A surface that sets small, greasy side chains beside a cluster of positive charges asks two things of a binder: to shield nonpolar atoms from water, and to offer partners to charged groups that would otherwise stay hydrated. The target here, a nitrogenase-associated protein from Gammaproteobacteria, presents such a surface to a 63-residue minibinder. Every structure and every effect on binding described below is predicted by computation, and none is measured.

Target sequence: MKGVVLDFYEKPGCINNRKQKALLQAAGFELQVHNLLTTSWHADELRCFFGDLPLPQWFNPSAPRIKQEKIKPFLLTEAEALAEMVQDPLLIRRPLIAHGSRKQAGFDLNTWMPLLQGTEDCAPKVPDDIETCARQSRDVGGCSV

Starting binder: DEDEDDEAGLTEIERRILENIDDLVEYFNRLDAEGGDDDDDDDTAQTNRLVRRLRRIWARRRA

Co-folded model of the target and the binder:
């Protein structure tokens, strides 16, 4: 059976991104690999990867303009941060990973584990509302509805 | 100093990764020998922690 395919946005040649891809593949994922630096990002699309992260954590702390203090994330608004990242993708925290509507900046295997078990994600935004579970149940008790 | 060994408390996804541990450790060693990291980027702390844990398990199994 075909495995779960994740979209993985990397900096080509980055050793950490290569290790992360190998870990995801060993876990059982298939990957569609994209070049983060050449992707035509829209600010709205990019914003979805950061979720509830504080704005400074959207940035790659090793980016040259961050290390040289030419950009100071704590001084930026959300719109300014996204505009800078669209123009200079090296600023973006890597990797960016997506599967459908689920998006993540950074590397956390636990985010993706439910996809391999066939278990739908029942994250905190699924109280007793059925839209996320797609089955129109409204039972109490988290993801079981 | 942990009370558990490195294989205790592994998540299910980490256990799946262990099924390929020999190939993974060899690959990671080759990547580190290449020395191609041109920036110290991103969310490497979890990656490094997991890689170190895998290397410890690998070494223990070979001992």
């Amino acid at each position: 059976m075909k495995g779960v395919v994740l979209d993985f946005y990397e900096k080509p040649g980055c050793i950490n991104n290569r290790k992360q891809k190998a870990l995801l593949q060993a876990a059982g994922f298939e990957l569609q690999v994209h070049n983060l630096l050449t992707t035509s990002w829209h600010a709205d699309e990019l914003r979805c990867f950061f979720g509830d992260l504080p704005l400074p954590q959207w940035f790659n702390p090793s980016a040259p303009r961050i290390k040289q203090e030419k950009i100071k994330p704590f001084l930026l608004t959300e719109a300014e941060a996204l505009a800078e990242m669209v123009q200079d993708p090296l600023l973006i925290r890597r990797p960016l990973i997506a599967h459908g509507s689920r998006k993540q900046a950074g590397f956390d295997l636990n985010t993706w584990m439910p996809l391999l078990q066939g278990t739908e994600d029942c994250a905190p935004k699924v109280p007793d509302d059925i839209e996320t579970c797609a089955r129109q149940s409204r039972d109490v008790g988290g993801c079981s509805v | 100093d942990e009370d558990e060994d490195d294989e205790a408390g592994l998540t299910e996804i980490e256990r799946r990764i262990l099924e390929n541990i020999d190939d993974l450790v060899e690959y990671f060693n080759r990547l580190d020998a290449e020395g191609g990291d041109d920036d110290d980027d991103d969310d490497t702390a979890q990656t490094n922690r997991l890689v170190r844990r895998l290397r410890r398990i690998w070494a223990r199994r070979r001992a």

The binder's first helix lays I13, I17, L24, Y27 and F28 across a nonpolar patch that includes the target's A22, L23, A26, A27, L109 and M113. Further along, binder residues E34, D32, D43 and D41 form salt bridges with the target's R18, K19, R93 and R94, respectively. An acidic loop connects the first helix to a second. Each mutant is built on the running best, initially this starting design, and compared with it.

D41H with D42E in the binder produces equivalent predicted binding. The binder's D41 loses its salt bridge to target R94, and the histidine makes a backbone hydrogen bond to target S62 instead. Meanwhile the longer E42 reaches R94 and forms a salt bridge of its own. One acid appears to substitute for another, and the starting design stays.

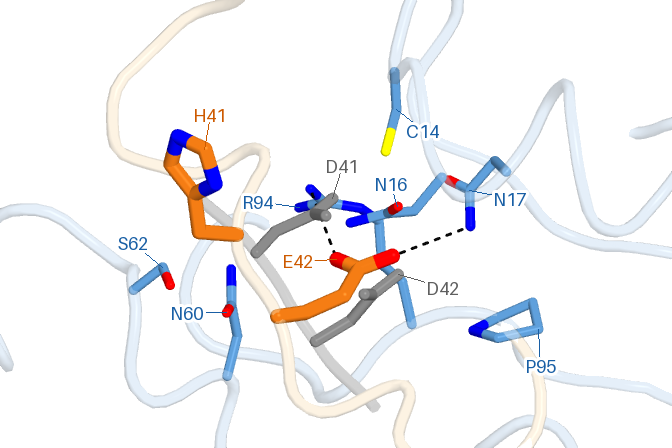
D41H and D42E near target C14, S62 and R94, with old side chains in gray, new ones in orange and target residues in blue. Dashes in these pictures mark polar contacts in a single prediction; only those that persist from model to model count as bonds in the text.

All told, the Q46K variant is predicted to bind the target more strongly. The glutamine, on the second helix, only grazes target F107 and D108, whereas K46 hydrogen-bonds to the backbone of F107. Elsewhere, binder L31 and N48 gain contacts with target K19, while binder D41 loses its salt bridge. The lysine sits near the like charge of target R93, so the new contacts presumably outweigh some repulsion. Q46K is carried forward.

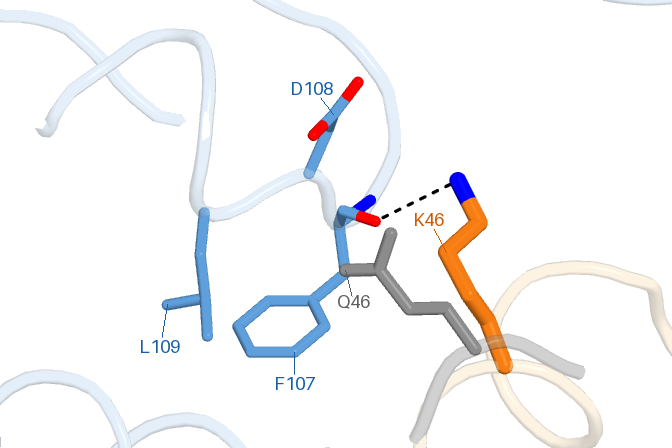
Q46K beside target F107, D108 and L109.

The binder bearing D32E is expected to stick to the target as well as the running best. Both acids form a salt bridge with target K19 from the first helix, and glutamate adds some packing against it. A flexible lysine can probably meet a carboxylate at either length, so D32 stays.

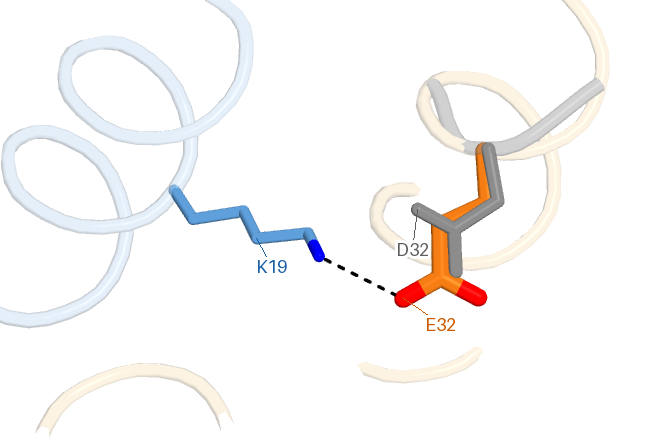
D32E with target K19.

N20H with D42G, compared with the running best, gives equivalent modelled binding. On the first helix, H20 rests against target A26, which the asparagine only brushed. Neither aspartate nor glycine at binder position 42 engages the target much. The binder's D39 gains a salt bridge to target K11, but its L31 and T47 lose contact with target K19. These shifts may cancel, and neither mutation is kept.

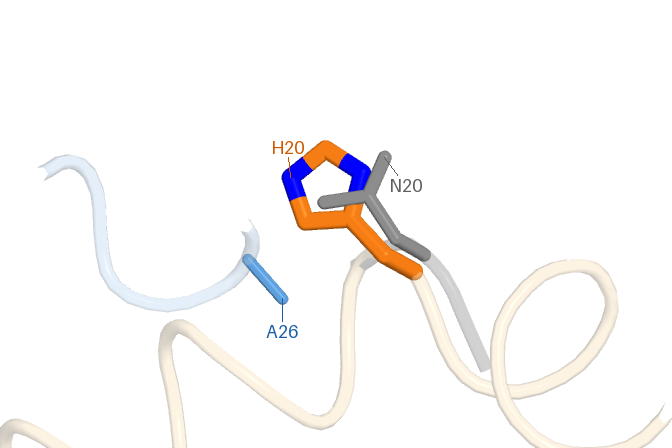
N20H next to target A26.

Overall, the E12P variant is computed to bind no differently. The binder's E12 skims target M113 and Q117, while proline settles against M113. Proline usually disrupts a helix, but near the start of one its missing amide hydrogen matters less, which may explain the tolerance. The running best stands.

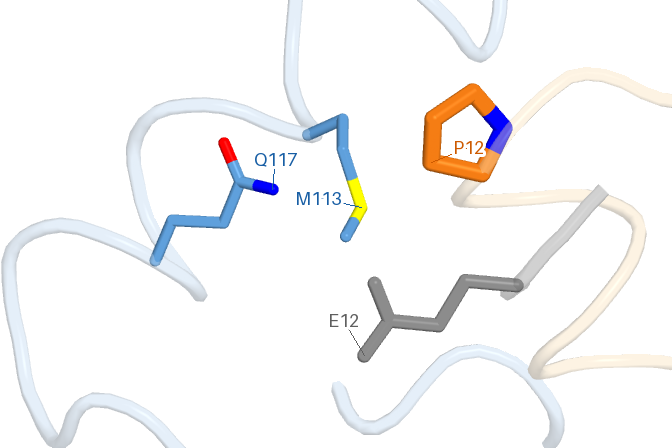
E12P near target M113 and Q117.

The binder carrying D42G and L50V is predicted to hold the target less well than the running best. Valine, on the second helix, still touches target L23, and G42 gains a backbone hydrogen bond to target N60. However, binder I13, R16 and I17 lose contact with target L109, L116 and L23, respectively. A shorter side chain at position 50 might unsettle the packing of both helices, although L50V is not tested alone. Both mutations are dropped.

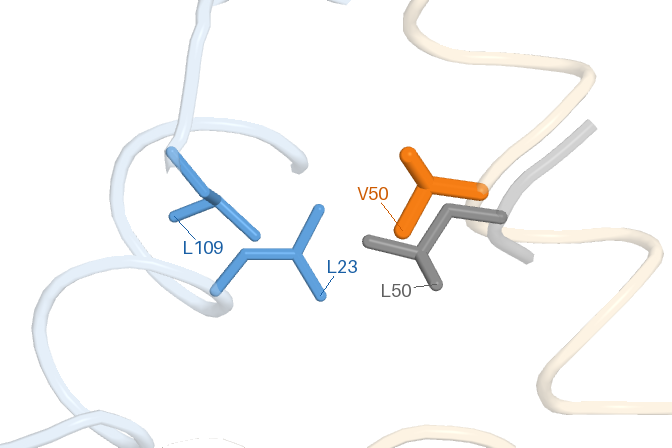
L50V with target L23 and L109.

Y27F together with D42G produces looser predicted binding. Removing the hydroxyl leaves the binder's ring against target A22, and G42 only brushes target P61. Binder D39 even gains a salt bridge to target K11. The contacts do not explain the decline, and the pair is set aside.

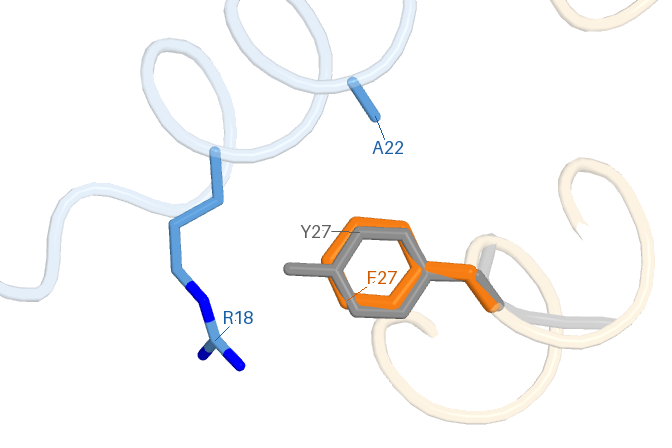
Y27F beside target R18 and A22.

Taken together, Y27E and F28Y are expected to make the binder bind more weakly. Glutamate gives up most of the contact that the binder's ring made with target A22. Y28 gains a hydrogen bond to the backbone of target K19 but no longer touches target L23, and binder D39 loses a salt bridge to target R94. Both mutations bring polar groups to a largely nonpolar face, a plausible cost that cannot be divided between them. Neither is retained.

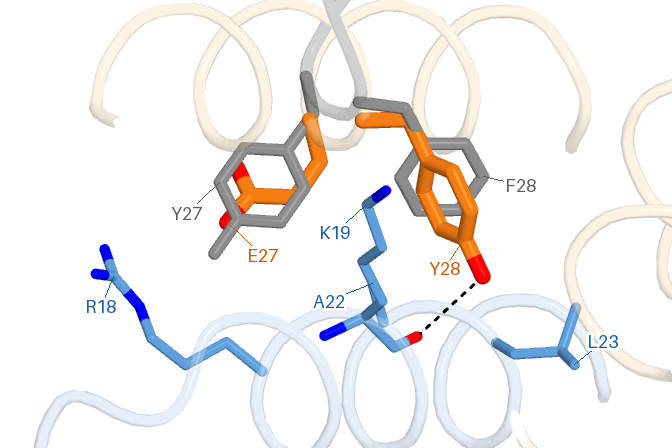
Y27E and F28Y facing target R18, K19, A22 and L23.

The binder bearing E34Q and T47V is modelled to stick worse than the running best. Neutral Q34 cannot keep the salt bridge to target R18. Valine resembles threonine in shape and adds contact with target F107, but it lacks the hydroxyl that bonded to target Q20. Binder N48 also loses its hydrogen bond to target K19. The extra packing seems a poor trade for these polar links, and the mutant is discarded.

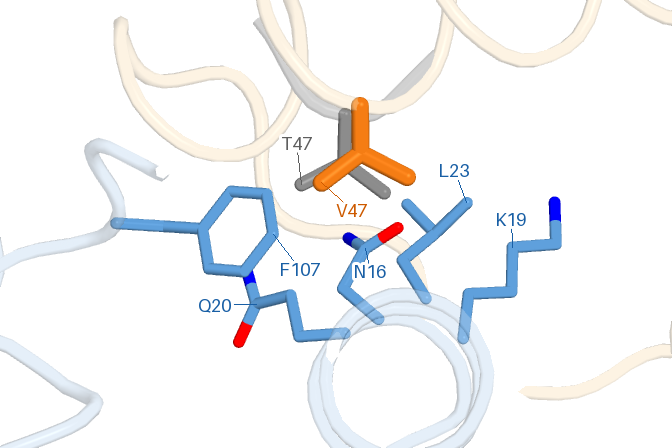
T47V among target N16, K19, Q20, L23 and F107.

G35A in the binder, set against the running best, yields looser computed binding. The added methyl group meets target I15, which glycine hardly reached, yet binder N48 again loses its bond to target K19. Position 35 begins the loop after the first helix, where glycine may permit a backbone turn that alanine strains. The glycine stays.

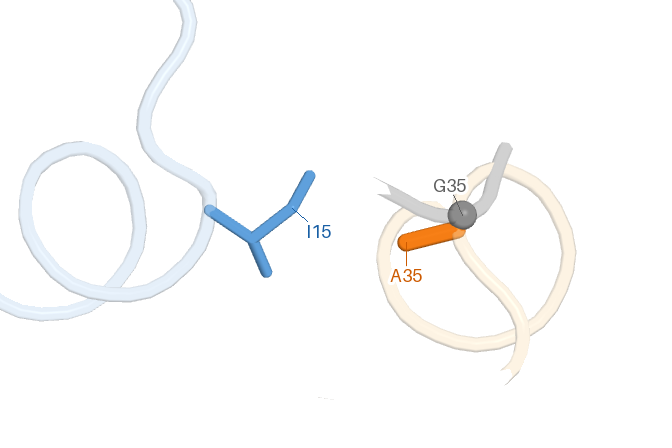
G35A next to target I15.

In sum, the variant with E34W and D37L is predicted to bind more weakly. The salt bridge from binder E34 to target R18 disappears, as do the light contacts of loop residue D37 with target K11, C14 and I15. Neither new side chain finds a lasting partner, and hydrophobic bulk offers little unless it is buried. Both mutants that remove E34 fare worse, which suggests its charge matters, though each carries a second mutation. The running best is unchanged.

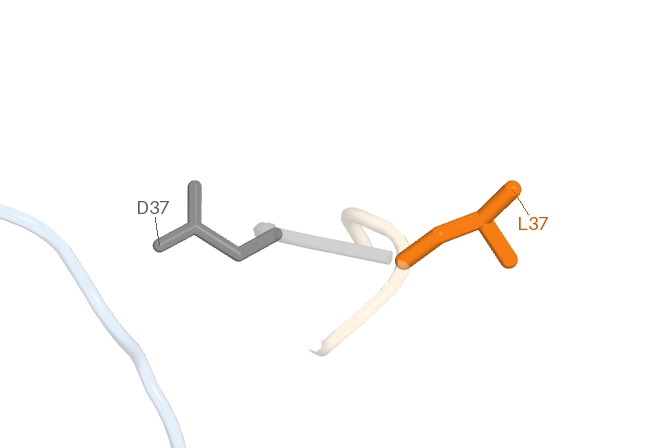
D37L, with the old binder laid onto the new pose and no target residue close enough to be drawn.

The binder with E19R and N20H is expected to stick to the target better than the running best. Binder E19, on the first helix, lay near the like charge of target D139, while the arginine replacing it just brushes target P124. H20 again rests on target A26, and binder R16 gains a hydrogen bond to the backbone of target L116. Since N20H brought no gain alongside D42G, relief of charge repulsion is an attractive explanation, but E19R is not tested alone. Both mutations join Q46K in the running best.

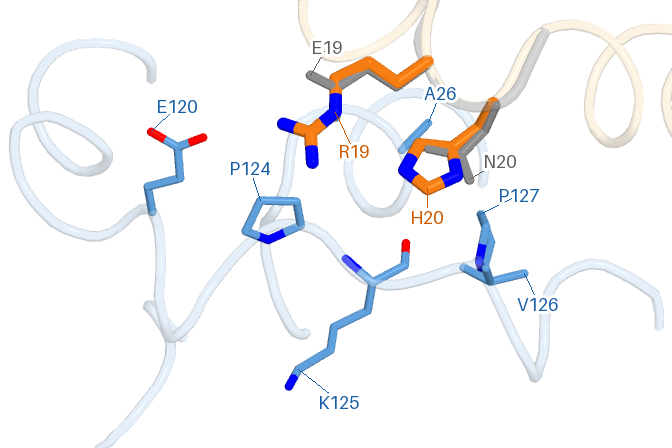
E19R and N20H near target A26, E120, P124 and V126, with the old binder laid onto the new pose.

E12P with D39P produces equivalent predicted binding. This time the binder's P12 makes no consistent contact. In the loop, P39 gives up the aspartate's salt bridge and only skims target S62 and R94. That bridge therefore looks dispensable in this setting, but neither proline is adopted.

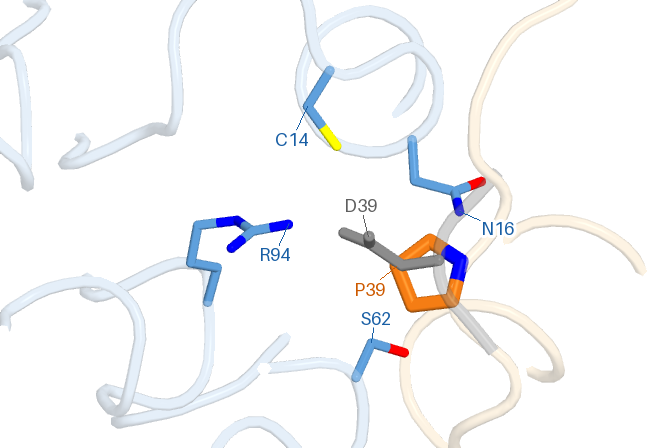
D39P near target C14, N16, S62 and R94.

On balance, the variant with Y27F alone is modelled to bind no differently. The binder's phenylalanine keeps the contact with target A22 and also meets target R18, while binder L31 slips off target I15. The ring thus seems to matter more than its hydroxyl. The earlier decline with D42G may reflect that combination or the different background. Y27 stays.

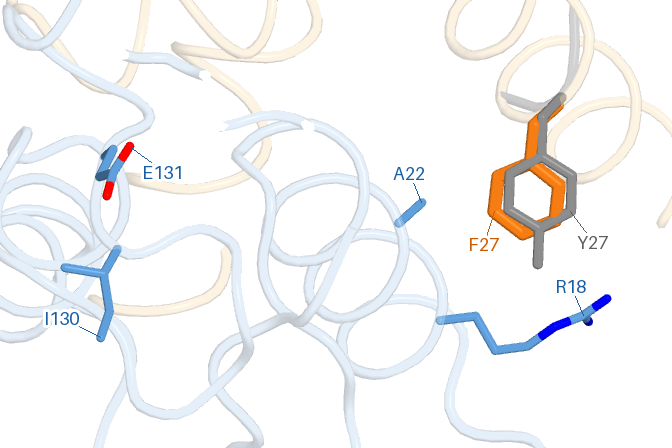
Y27F with target R18, A22, I130 and E131.

The binder bearing T11S and T44A is predicted to stick as well as the running best. Either residue at binder position 11 only grazes target N110. On the second helix, A44 keeps contact with target N16 but loses the threonine's hydrogen bond. Water can satisfy an exposed polar group too, so such a bond may be worth little. Neither mutation is carried forward.

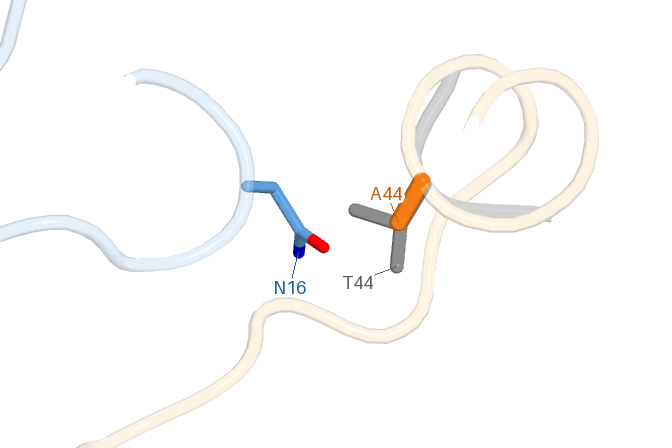
T44A beside target N16.

L24E, compared with the running best, produces looser computed binding. From the first helix, leucine spans target A22 and A26, whereas glutamate keeps only A26, and binder F28 picks up contact with A22. Alanine methyl groups offer a carboxylate nothing in return for lost hydration, which probably accounts for the penalty. L24 is retained.

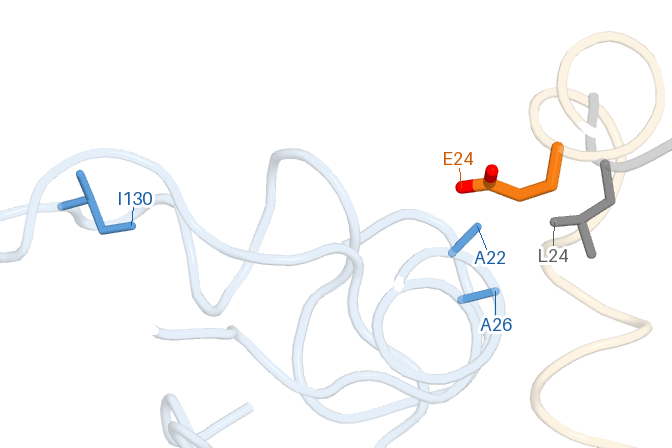
L24E facing target A22, A26 and I130.

All told, the E12K variant is expected to bind no differently. The lysine lies against target M113, and binder R16 switches its hydrogen bond from the backbone of target L116 to that of target A27. With glutamate, proline and lysine all tolerated, binder position 12 appears peripheral, and E12 stays.

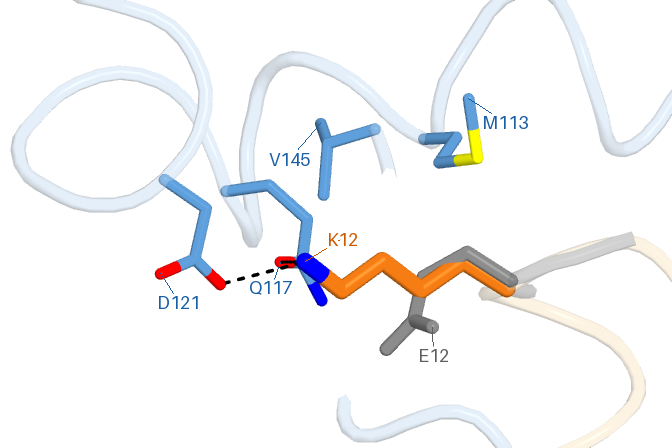
E12K near target M113, Q117, D121 and V145.

The best design overall carries E19R, N20H and Q46K. It is predicted to bind more tightly than the starting design, and its interface is modelled with confidence.

Final binder: DEDEDDEAGLTEIERRILRHIDDLVEYFNRLDAEGGDDDDDDDTAKTNRLVRRLRRIWARRRA

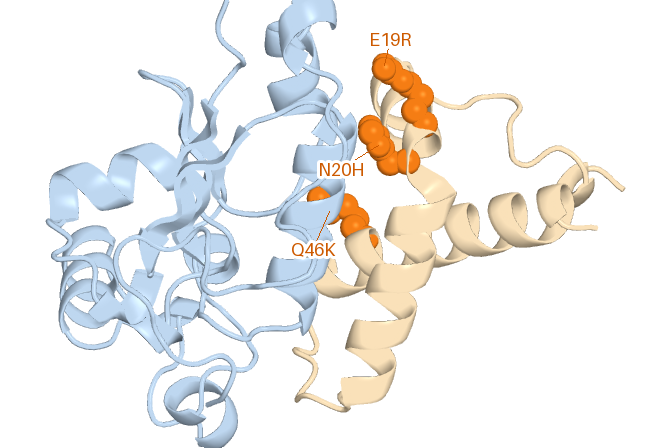
The final complex, with the target in pale blue, the binder in pale orange and the side chains that differ from the start as orange spheres.

For this target, the predictions favor a continuous nonpolar face over its A22, L23, A26 and A27. Binder L24 has the most direct support, alongside an aromatic ring at position 27 and the existing F28 and L50, whose replacements are tested only in pairs. Binder I13 and I17 extend that face but are never varied.

Around it, the predictions favor matched polar partners: an acid of either length at binder position 32 for target K19, E34 for target R18, T47 for target Q20, and K46 reaching the backbone of target F107. The untested binder D43 pairs with target R93. Arginine at binder position 19 is favored together with histidine at 20, while positions 11, 12, 39 and 44 look permissive. The modelled results argue against putting charge on the alanine patch, trading polar links for hydrophobic bulk, and replacing the binder's G35, even when the replacement adds a contact.